# Nanobody mutations against a protein-L-isoaspartate O-methyltransferase

The target is protein-L-isoaspartate O-methyltransferase from Devosiaceae.

Target sequence: MVDFDRARAVMVDNQVRTCNVTERRLLAVLLSVPRERFVPESRRELAYIDEAIPLTEASAPRYLAAPAPFAKLVQLADIQETERVLDIGAGTGYSTAVLAGLAREVVGVEPDADLAVKARDNLQSLGIENASVVEAGLDAPIKGQGHFDVVILEGAVRNVPESAFLALRDGGRLIALVQEGLTGTAHVFVKVGKDIASRAEFNTSIPPLPVAKAPEQFVF

Starting nanobody, numbered sequentially along the chain: DVQLVESGGGLVQAGGSLRVSCAASGRTSGLDIMGWFRQAPGKEREFVAAIDLSDGSTYYADSVKGRFTISRDSAKNTVYLQMNSLKPEDTAVYYCAAREPNDLIPGRLFYNIHYWGQGTQVTVSS

Here is the predicted structure of the unmutated complex.
């Protein structure tokens, strides 16, 4: 019998805090969200291991990111309780639930219909009122939602989709892990008018997010 | 240092009504939210209803909206769950839950549940 409350505390102490995640609100939320609810029943006993967990049975499955890399990306976003967050690649809703503890409102985006249903069910069963999940493509325009203070992509991407930047308010920030070869680099992108400024922050690894490839590029 | 005691569970026919109550004792002045979760056999514990003790705001799971009503008697440190139009799928152990404020994540309903009751069985026969 797994004591999930103890396993969660150990995850925070031994995986998250040891990777320079020190923001107190984030640590409190990570202690509060039952990660085991967000993994398939067959993998529940492994919910707190220091690895990504497959969420689907496909040969290229969707993943729940390992706790430490996920927590580092969320800390990088520096989310304020007054802010609106767009969570791209919500999966079963774990990231959305954590972000909902930090932000005023979270909108998750998940193209897989079964995962989107699971995410909504998980959020509702936990009584989380300030988050929702929309079934939509990861590179599709987010309609009827206004602009967001923060956008987070929940997986490694080769290119950040333009729709994610369009969802960001002027002065807002986007967090993404940009994959270059074998390693990924976490970036903060800041929207300034029509321009995007970016800063590389640290190297880490999370499973890829299946964003549609960029349009065919022409000559240089 | 806070104890929660549920009562009022029992057997009821589908379509019937039942009221469960949860009395809080001990250092209750620090609580900001009380509510109800339930667990059916072989299933995860799930949120049912909550009441914010500071302003009386109420919250419900979609599966019980319009059928269940949470209320409180602040003089007795007691919350009630009135369950109407009961269905067999409402059969579960009903747990009272309470939390103290968490300054680090204020205004979030159940991120930091500190206290649980022992539960009361509600059985809805078809």
């Amino acid at each position: 019998m797994v004591d999930f409350d103890r396993a969660r505390a150990v995850m925070v102490d031994n995986q998250v805090r040891t990777c320079n995640v020190t923001e107190r609100r984030l640590l409190a939320v990570l202690l509060s969200v039952p990660r085991e609810r967000f993994v398939p029943e067959s993998r529940r006993e492994l919910a707190y291991i220091d690895e990504a967990i497959p969420l689907t049975e496909a040969s290229a499955p969707r993943y729940l990111a390992a706790p430490a890399p996920f927590a580092k990306l969320v800390q990088l976003a520096d989310i304020q309780e007054t802010e609106r967050v767009l969570d791209i690649g919500a999966g079963t809703g774990y990231s959305t639930a954590v972000l909902a503890g930090l932000a005023r409102e979270v909108v998750g985006v998940e193209p897989d219909a079964d995962l989107a249903v699971k995410a909504r069910d998980n959020l509702q069963s936990l009584g989380i009122e300030n988050a929702s999940v929309v079934e939509a493509g990861l590179d599709a325009p987010i309609k009827g939602q206004g602009h967001f203070d923060v956008v987070i992509l929940e997986g490694a991407v080769r290119n950040v989709p333009e729709s994610a930047f369009l969802a960001l308010r002027d002065g807002g920030r986007l967090i993404a892990l940009v994959q270059e070869g074998l390693t990924g680099t976490a970036h903060v992108f800041v929207k300034v008018g029509k321009d995007i400024a970016s800063r590389a922050e640290f190297n880490t690894s999370i499973p890829p997010l299946p964003v549609a490839k960029a349009p065919e590029q022409f000559v240089f | 240092d806070v104890q929660l005691v549920e009562s009022g569970g029992g057997l009821v026919q589908a379509g019937g009504s039942l009221r469960v109550s949860c009395a809080a004792s001990g250092r209750t002045s620090g609580l900001d939210i009380m509510g109800w979760f339930r667990q059916a056999p072989g299933k995860e514990r799930e949120f049912v209803a909550a009441i914010d003790l500071s302003d009386g705001s109420t919250y419900y799971a979609d599966s019980v909206k319009g059928r269940f009503t949470i209320s409180r008697d602040s003089a007795k440190n007691t919350v009630y769950l009135q369950m109407n139009s009961l269905k067999p799928e409402d059969t579960a152990v009903y747990y009272c839950a309470a939390r103290e404020p968490n300054d680090l994540i204020p205004g979030r309903l159940f991120y930091n549940i500190h206290y649980w009751g022992q539960g009361t069985q509600v059985t809805v026969s078809s």

All structures and outcomes here are computed predictions, not experimental measurements.

## The CDR3 loop

Step 1 makes L104D, R108L and Y111W in the binder's CDR3. Beforehand, L104 rests against target R24 and A28, R108 hydrogen-bonds to the backbone of target A103, and Y111 contacts target S32, V33 and I128. The variant is predicted to bind far less tightly than the parent sequence, which is kept. It cannot be placed reliably on the target, so the loss cannot be traced to one mutation.

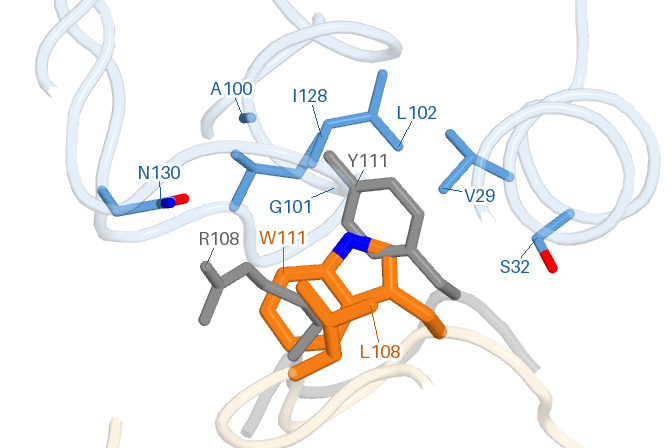
Y111W and R108L overlaid on the parent pose near target V29, S32 and I128, with old side chains gray, new ones orange and target residues blue. Each close-up shows one of several predicted models, with close polar atoms joined by dashes; a bond that most other predictions lack is treated as absent in the text.

Step 2 combines N102D, R108Y and Y111D. Binder N102 has no steady contact, while R108 and Y111 have those just described. Predicted binding is sharply down, and the parent sequence stays. No dependable pose emerges, but aspartate at 111 plausibly suits nonpolar target V33 and I128 poorly.

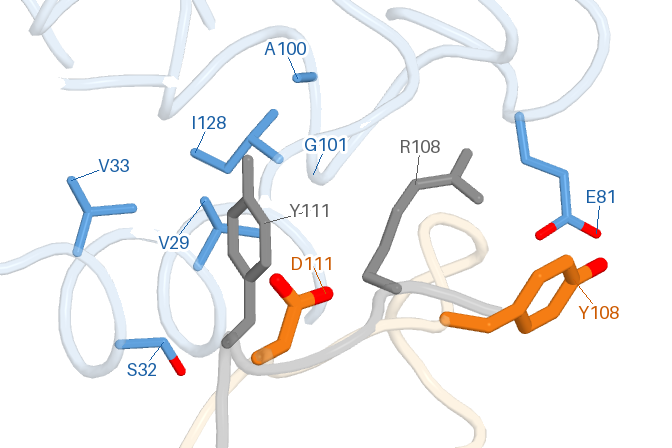
Y111D and R108Y overlaid on the parent pose near target S32, V33 and I128.

Step 3 makes I105L alone, at a binder residue that touches V29 in a target helix. The computed result is tighter binding, and I105L enters the parent sequence. L105 reaches both target A28 and V29, and binder F110 gains contacts with target S32, V33 and P34. Binder L104 and Y111 give up packing against target A28 and S32, respectively. Leucine branches farther from the backbone than isoleucine, which may let the loop settle better along the helix.

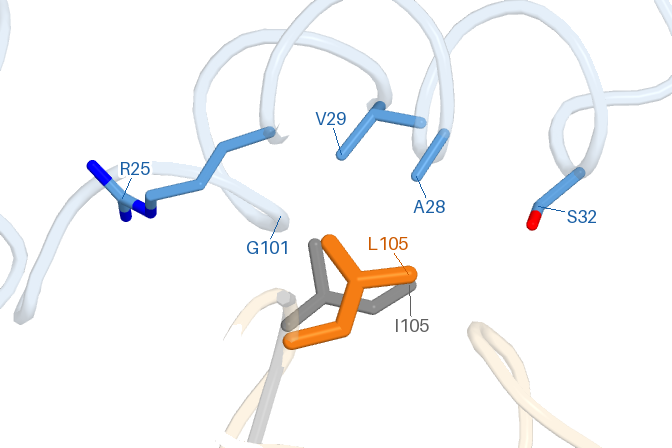
I105L beside target A28, V29 and S32.

Step 4 introduces P106S, R108K and Y111W. Binder P106 only grazes target E81, and R108 hydrogen-bonds to target N130 and the backbone of A103 and R104. Y111 now lies among target V29, V33, A100, G101 and I128, with hydrogen bonds to S32, A97 and G101. The modelled complex is far weaker than the parent's, and the mutations are dropped. The pose is uncertain, though tryptophan may not fit the tyrosine's niche in this version of the loop.

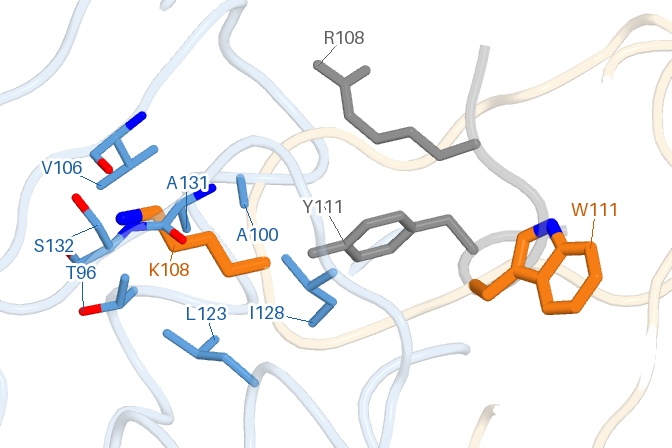
Y111W and R108K overlaid on the parent pose near target A100, L123 and I128.

Step 5 makes L104S, P106R and R108W. Binder L104 contacts target R24 and R25, P106 brushes target E81, and R108 holds its hydrogen bonds. The prediction is that binding falls steeply, so the parent sequence stands. Without a reliable pose the cause is open, but serine offers less packing surface than leucine, and tryptophan is unlikely to reproduce the arginine's bonds.

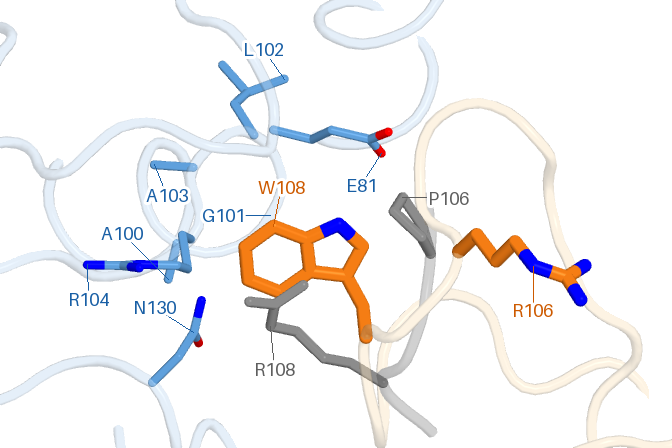
R108W and P106R overlaid on the parent pose near target E81, A103, R104 and N130.

## The aromatic residues and their neighbours

Step 6 joins Y59K in CDR2 with L104M and Y111Q. Binder Y59 leans on target E129, L104 meets target R24 and R25, and Y111 occupies its largely nonpolar niche. Computed binding is much weaker, and nothing is carried forward. The new contacts are unresolved, although losing two aromatic rings probably costs packing.

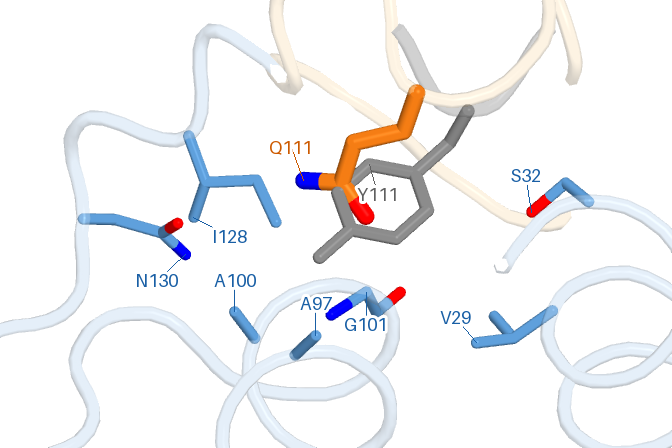
Y111Q with target V29, A97, G101 and I128.

Step 7 applies the reversion L105I with F110L and Y111D. Binder L105 touches target A28 and V29, and F110, beside the niche holding Y111, covers target S32, V33, P34, L126 and I128. This variant is expected to bind far less tightly than the parent sequence and is set aside. No trustworthy pose results. Burying a carboxylate at 111 is a likely penalty, inseparable here from the other changes.

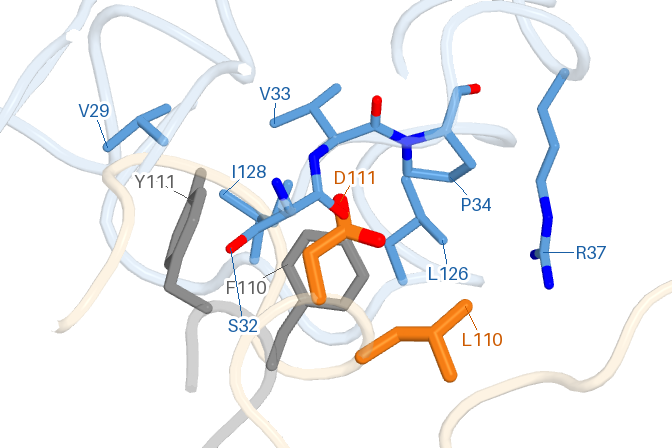
Y111D and F110L overlaid on the parent pose near target V33, P34, L126 and I128.

Step 8 makes L104H, F110Y and Y111D, replacing the leucine beside target R24 and R25 and both rings beside target V33 and I128. Predicted binding is far down, leaving the parent sequence in place. The binder's position is again undetermined. All three variants with Y111D fare badly, consistent with a patch that disfavors charge, though none isolates that mutation.

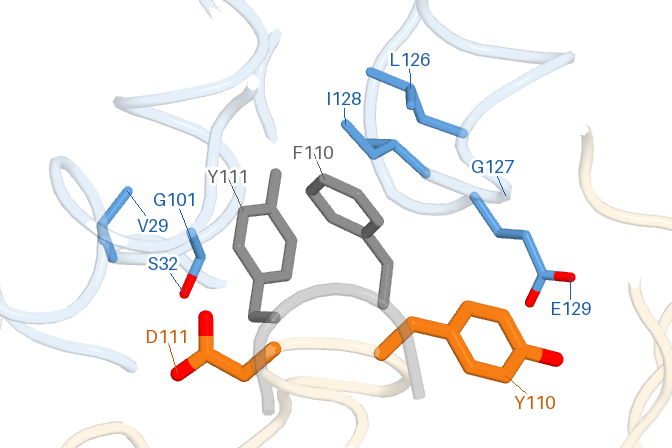
Y111D and F110Y overlaid on the parent pose near target V29, S32, L126 and I128.

Step 9 combines I33K in CDR1 with L109F and Y111W. Binder I33 and L109 have no steady contacts, while Y111 fills the niche around target V33, A100 and G101. The calculation gives tighter binding, and all three mutations join the parent sequence.

The pose shifts. Binder K33 forms a salt bridge with target E129, and F109 takes over contacts with target V33, A100 and G101. W111 lies against target P34, R37 and L126 and hydrogen-bonds to the backbone of S32. Binder F47 and Y59 gain contacts along target S125 to I128, while binder F110 leaves target S32 and V33. Since Y111W also appears in steps 1 and 4, its value seems to depend on context, perhaps on another ring filling the niche it vacates.

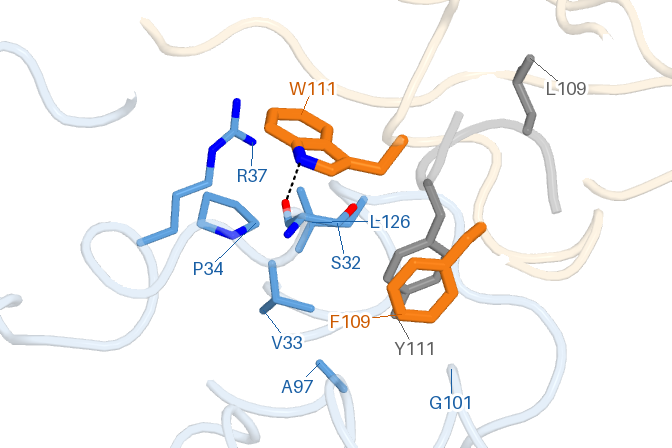
Y111W and L109F near target V33, P34, R37 and G101, with the old binder overlaid on the new pose.

## CDR3 positions 104 to 110

Step 10 makes L104Y alone, where the binder's leucine touches target R24, R25 and A28. The variant is predicted to bind far less tightly than the parent sequence and is discarded. Y104 keeps those contacts and adds a hydrogen bond to target R24, and binder W111 gains target V33 and I128. However, binder L105 loses target A28, and framework E44 loses its packing and salt bridge with target R37. The larger ring may displace the binder enough to outweigh the local gain.

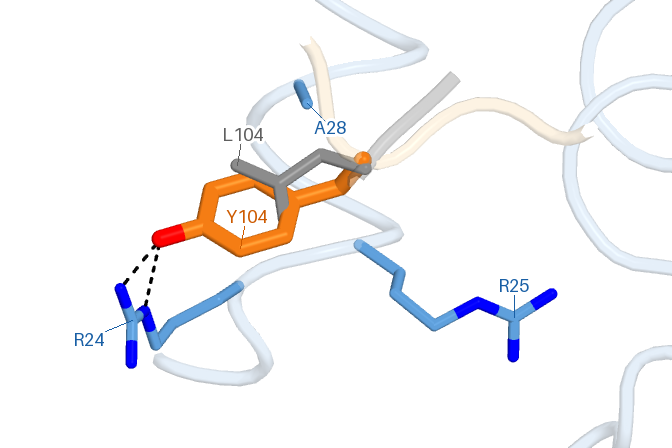
L104Y beside target R24, R25 and A28.

Step 11 introduces A50S in CDR2 with P106S and R108K. Binder A50 has no steady contact, P106 touches target G101, and R108 contacts target E129 and N130 and bonds to the backbone of A103. Predicted binding is up, and this variant becomes the parent sequence.

S106 and K108 preserve the packing and add backbone-to-backbone hydrogen bonds with target G101 and E129, respectively. S50 only skims target E129, and binder Y59 loses target G127. Replacing proline frees a backbone NH and may help the loop pair with the target's main chain. P106S and R108K also occur in step 4, so any benefit probably depends on the shifted pose or on A50S.

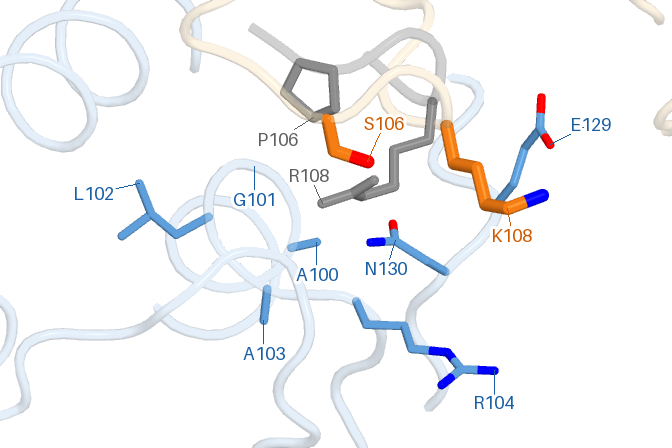
R108K and P106S with target G101, A103, E129 and N130.

Step 12 makes L104Y, S106A and F110L. Binder L104 meets target R24, R25 and A28, S106 bonds to target G101, and F110 now only brushes target L126 and G127. Computed binding is weaker, and the parent sequence is retained. L110 reaches target V33, but Y104 and A106 make only slight contact. The bond to target G101 disappears, and binder F109 loses target V29, suggesting a more loosely seated loop.

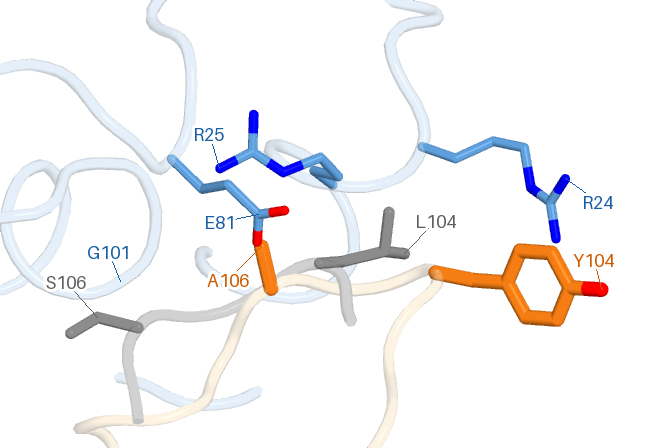
S106A and L104Y near target R24, R25 and G101, with the old binder overlaid on the new pose.

## CDR2 and CDR3 around target E129 and G101

Step 13 makes Y59H alone. The binder's tyrosine hydrogen-bonds to target Q124 and rests against E129. The variant is predicted to bind about as tightly as the parent sequence, which keeps Y59. H59 retains contact with target E129 but lacks the hydrogen bond, while binder A61 gains contact with target Q124. That bond therefore appears dispensable or readily offset.

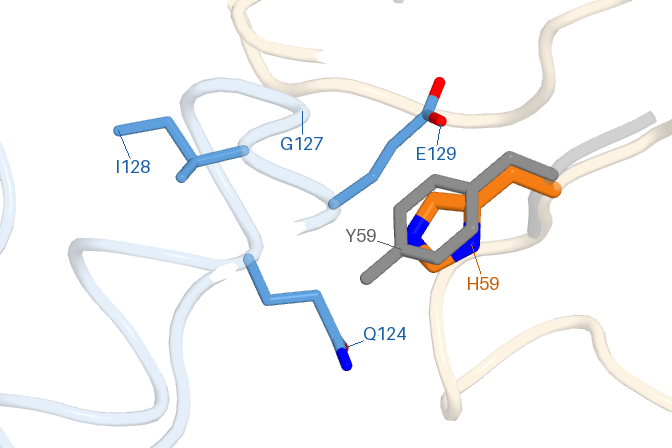
Y59H beside target Q124 and E129.

Step 14 combines Y59R, S106W and F109Y. Binder Y59 contacts target Q124 and E129, S106 pairs with target G101, and F109 sits among target V29, V33, G101 and I128. Modelled binding is steeply down, and the mutations are dropped. R59 gains a salt bridge with target E129, but W106 scarcely reaches target G101, and Y109 moves out to target E129 and N130. Binder K108 and W111 lose their bonds to target E129 and S32. Bulk at 106, a hydroxyl at 109, or both may unseat the loop.

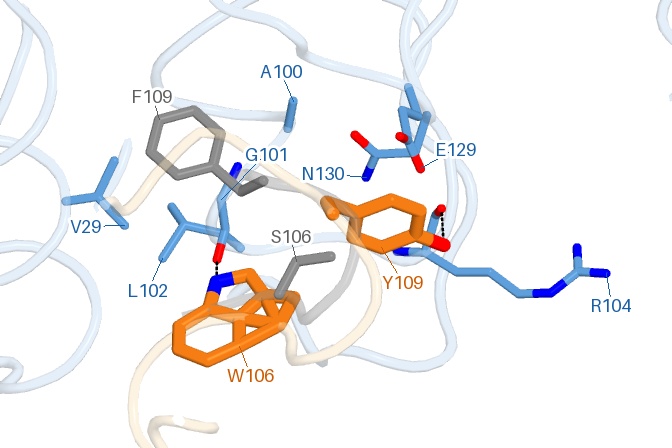
F109Y and S106W with target V29, G101, E129 and N130.

Step 15 applies L105I, S106T and K108W. Binder L105 touches target A28 and V29, while S106 and K108 pair with the target backbone at G101 and E129. The computed outcome is much weaker binding, so the parent sequence stays. I105 keeps its contacts, and T106 adds several, including a hydrogen bond to target R25. W108, however, loses the backbone bond and target N130. Binder F109 also loses target V29, and binder Y59 and D62 lose contacts with target Q124. These losses may outweigh the gains.

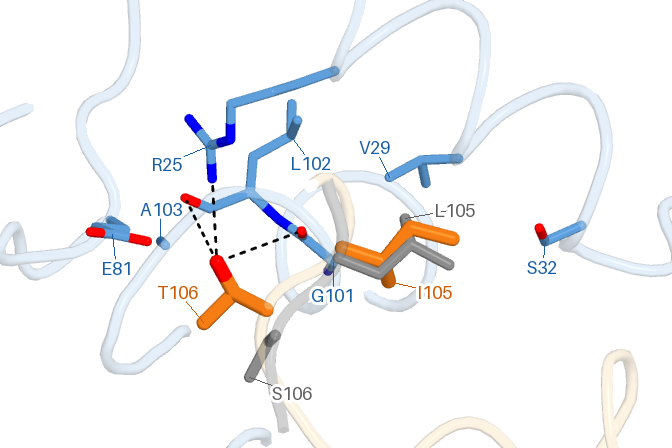
S106T and L105I with target R25, V29 and G101.

Step 16 makes Y59H, L104H and K108L. Binder Y59 meets target Q124 and E129, L104 meets target R24, R25 and A28, and K108 lies along target E129 and N130. Predicted binding is far down, and the parent sequence is kept. No reliable pose is available to explain this. Because Y59H alone changes little, L104H, K108L or their combination is the likelier cause.

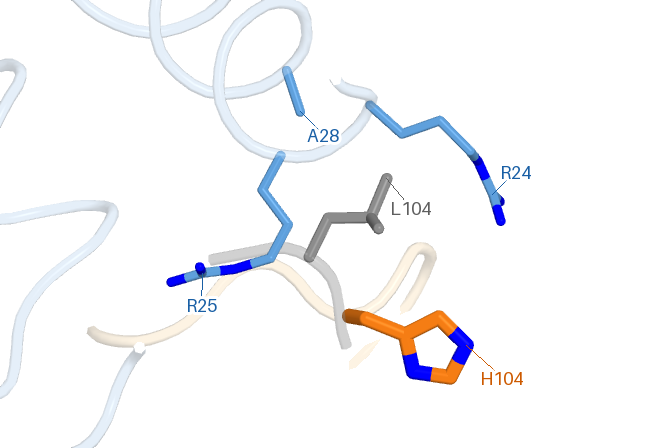
L104H overlaid on the parent pose beside target R24, R25 and A28.

## The whole interface

The best design comes from step 11 and carries I33K, A50S, I105L, P106S, R108K, L109F and Y111W. Its interface is modelled with confidence, and it is predicted to bind far more tightly than the starting nanobody.

Final sequence: DVQLVESGGGLVQAGGSLRVSCAASGRTSGLDKMGWFRQAPGKEREFVASIDLSDGSTYYADSVKGRFTISRDSAKNTVYLQMNSLKPEDTAVYYCAAREPNDLLSGKFFWNIHYWGQGTQVTVSS

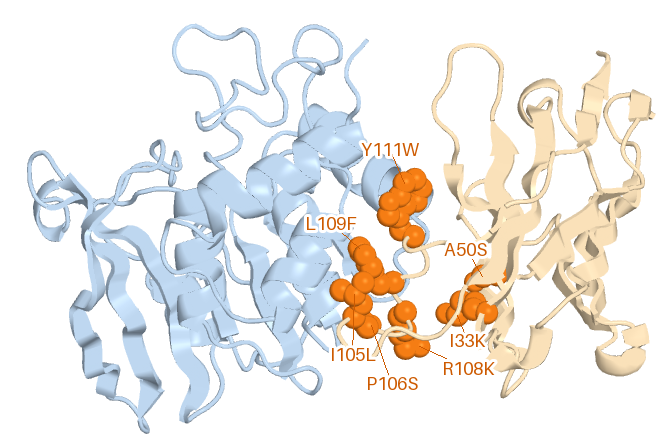
The whole final complex, with the target pale blue, the binder pale orange and side chains that differ from the start as orange spheres.

The predictions favor a nonpolar CDR3 face against the target's helices. Leucines at binder 104 and 105 cover target R24, R25, A28 and V29. Phenylalanine at 109 fills the niche formed by target V29, V33, G101 and I128, and alongside it tryptophan at 111 lies against target P34, R37 and L126. Of these, only the leucines are supported by single mutations.

Around that face, the favored design has a small serine at binder 106 and lysine at 108, pairing with the target backbone at G101 and E129, and lysine at 33 opposite the charge of target E129. Either tyrosine or histidine serves at binder 59. Framework E44, R45, E46, F47 and D62 engage target R37, R44, Q124, S125 and G127, although no step varies them.

The predictions disfavor tyrosine at binder 104 and isoleucine at 105. With less certainty, because these changes come in groups, they also disfavor aspartate or glutamine at 111, bulky residues at 106, leucine or aromatic residues at 108, and tyrosine at 109. An extra hydrogen bond or salt bridge is not expected to help when it comes at the cost of established contacts elsewhere.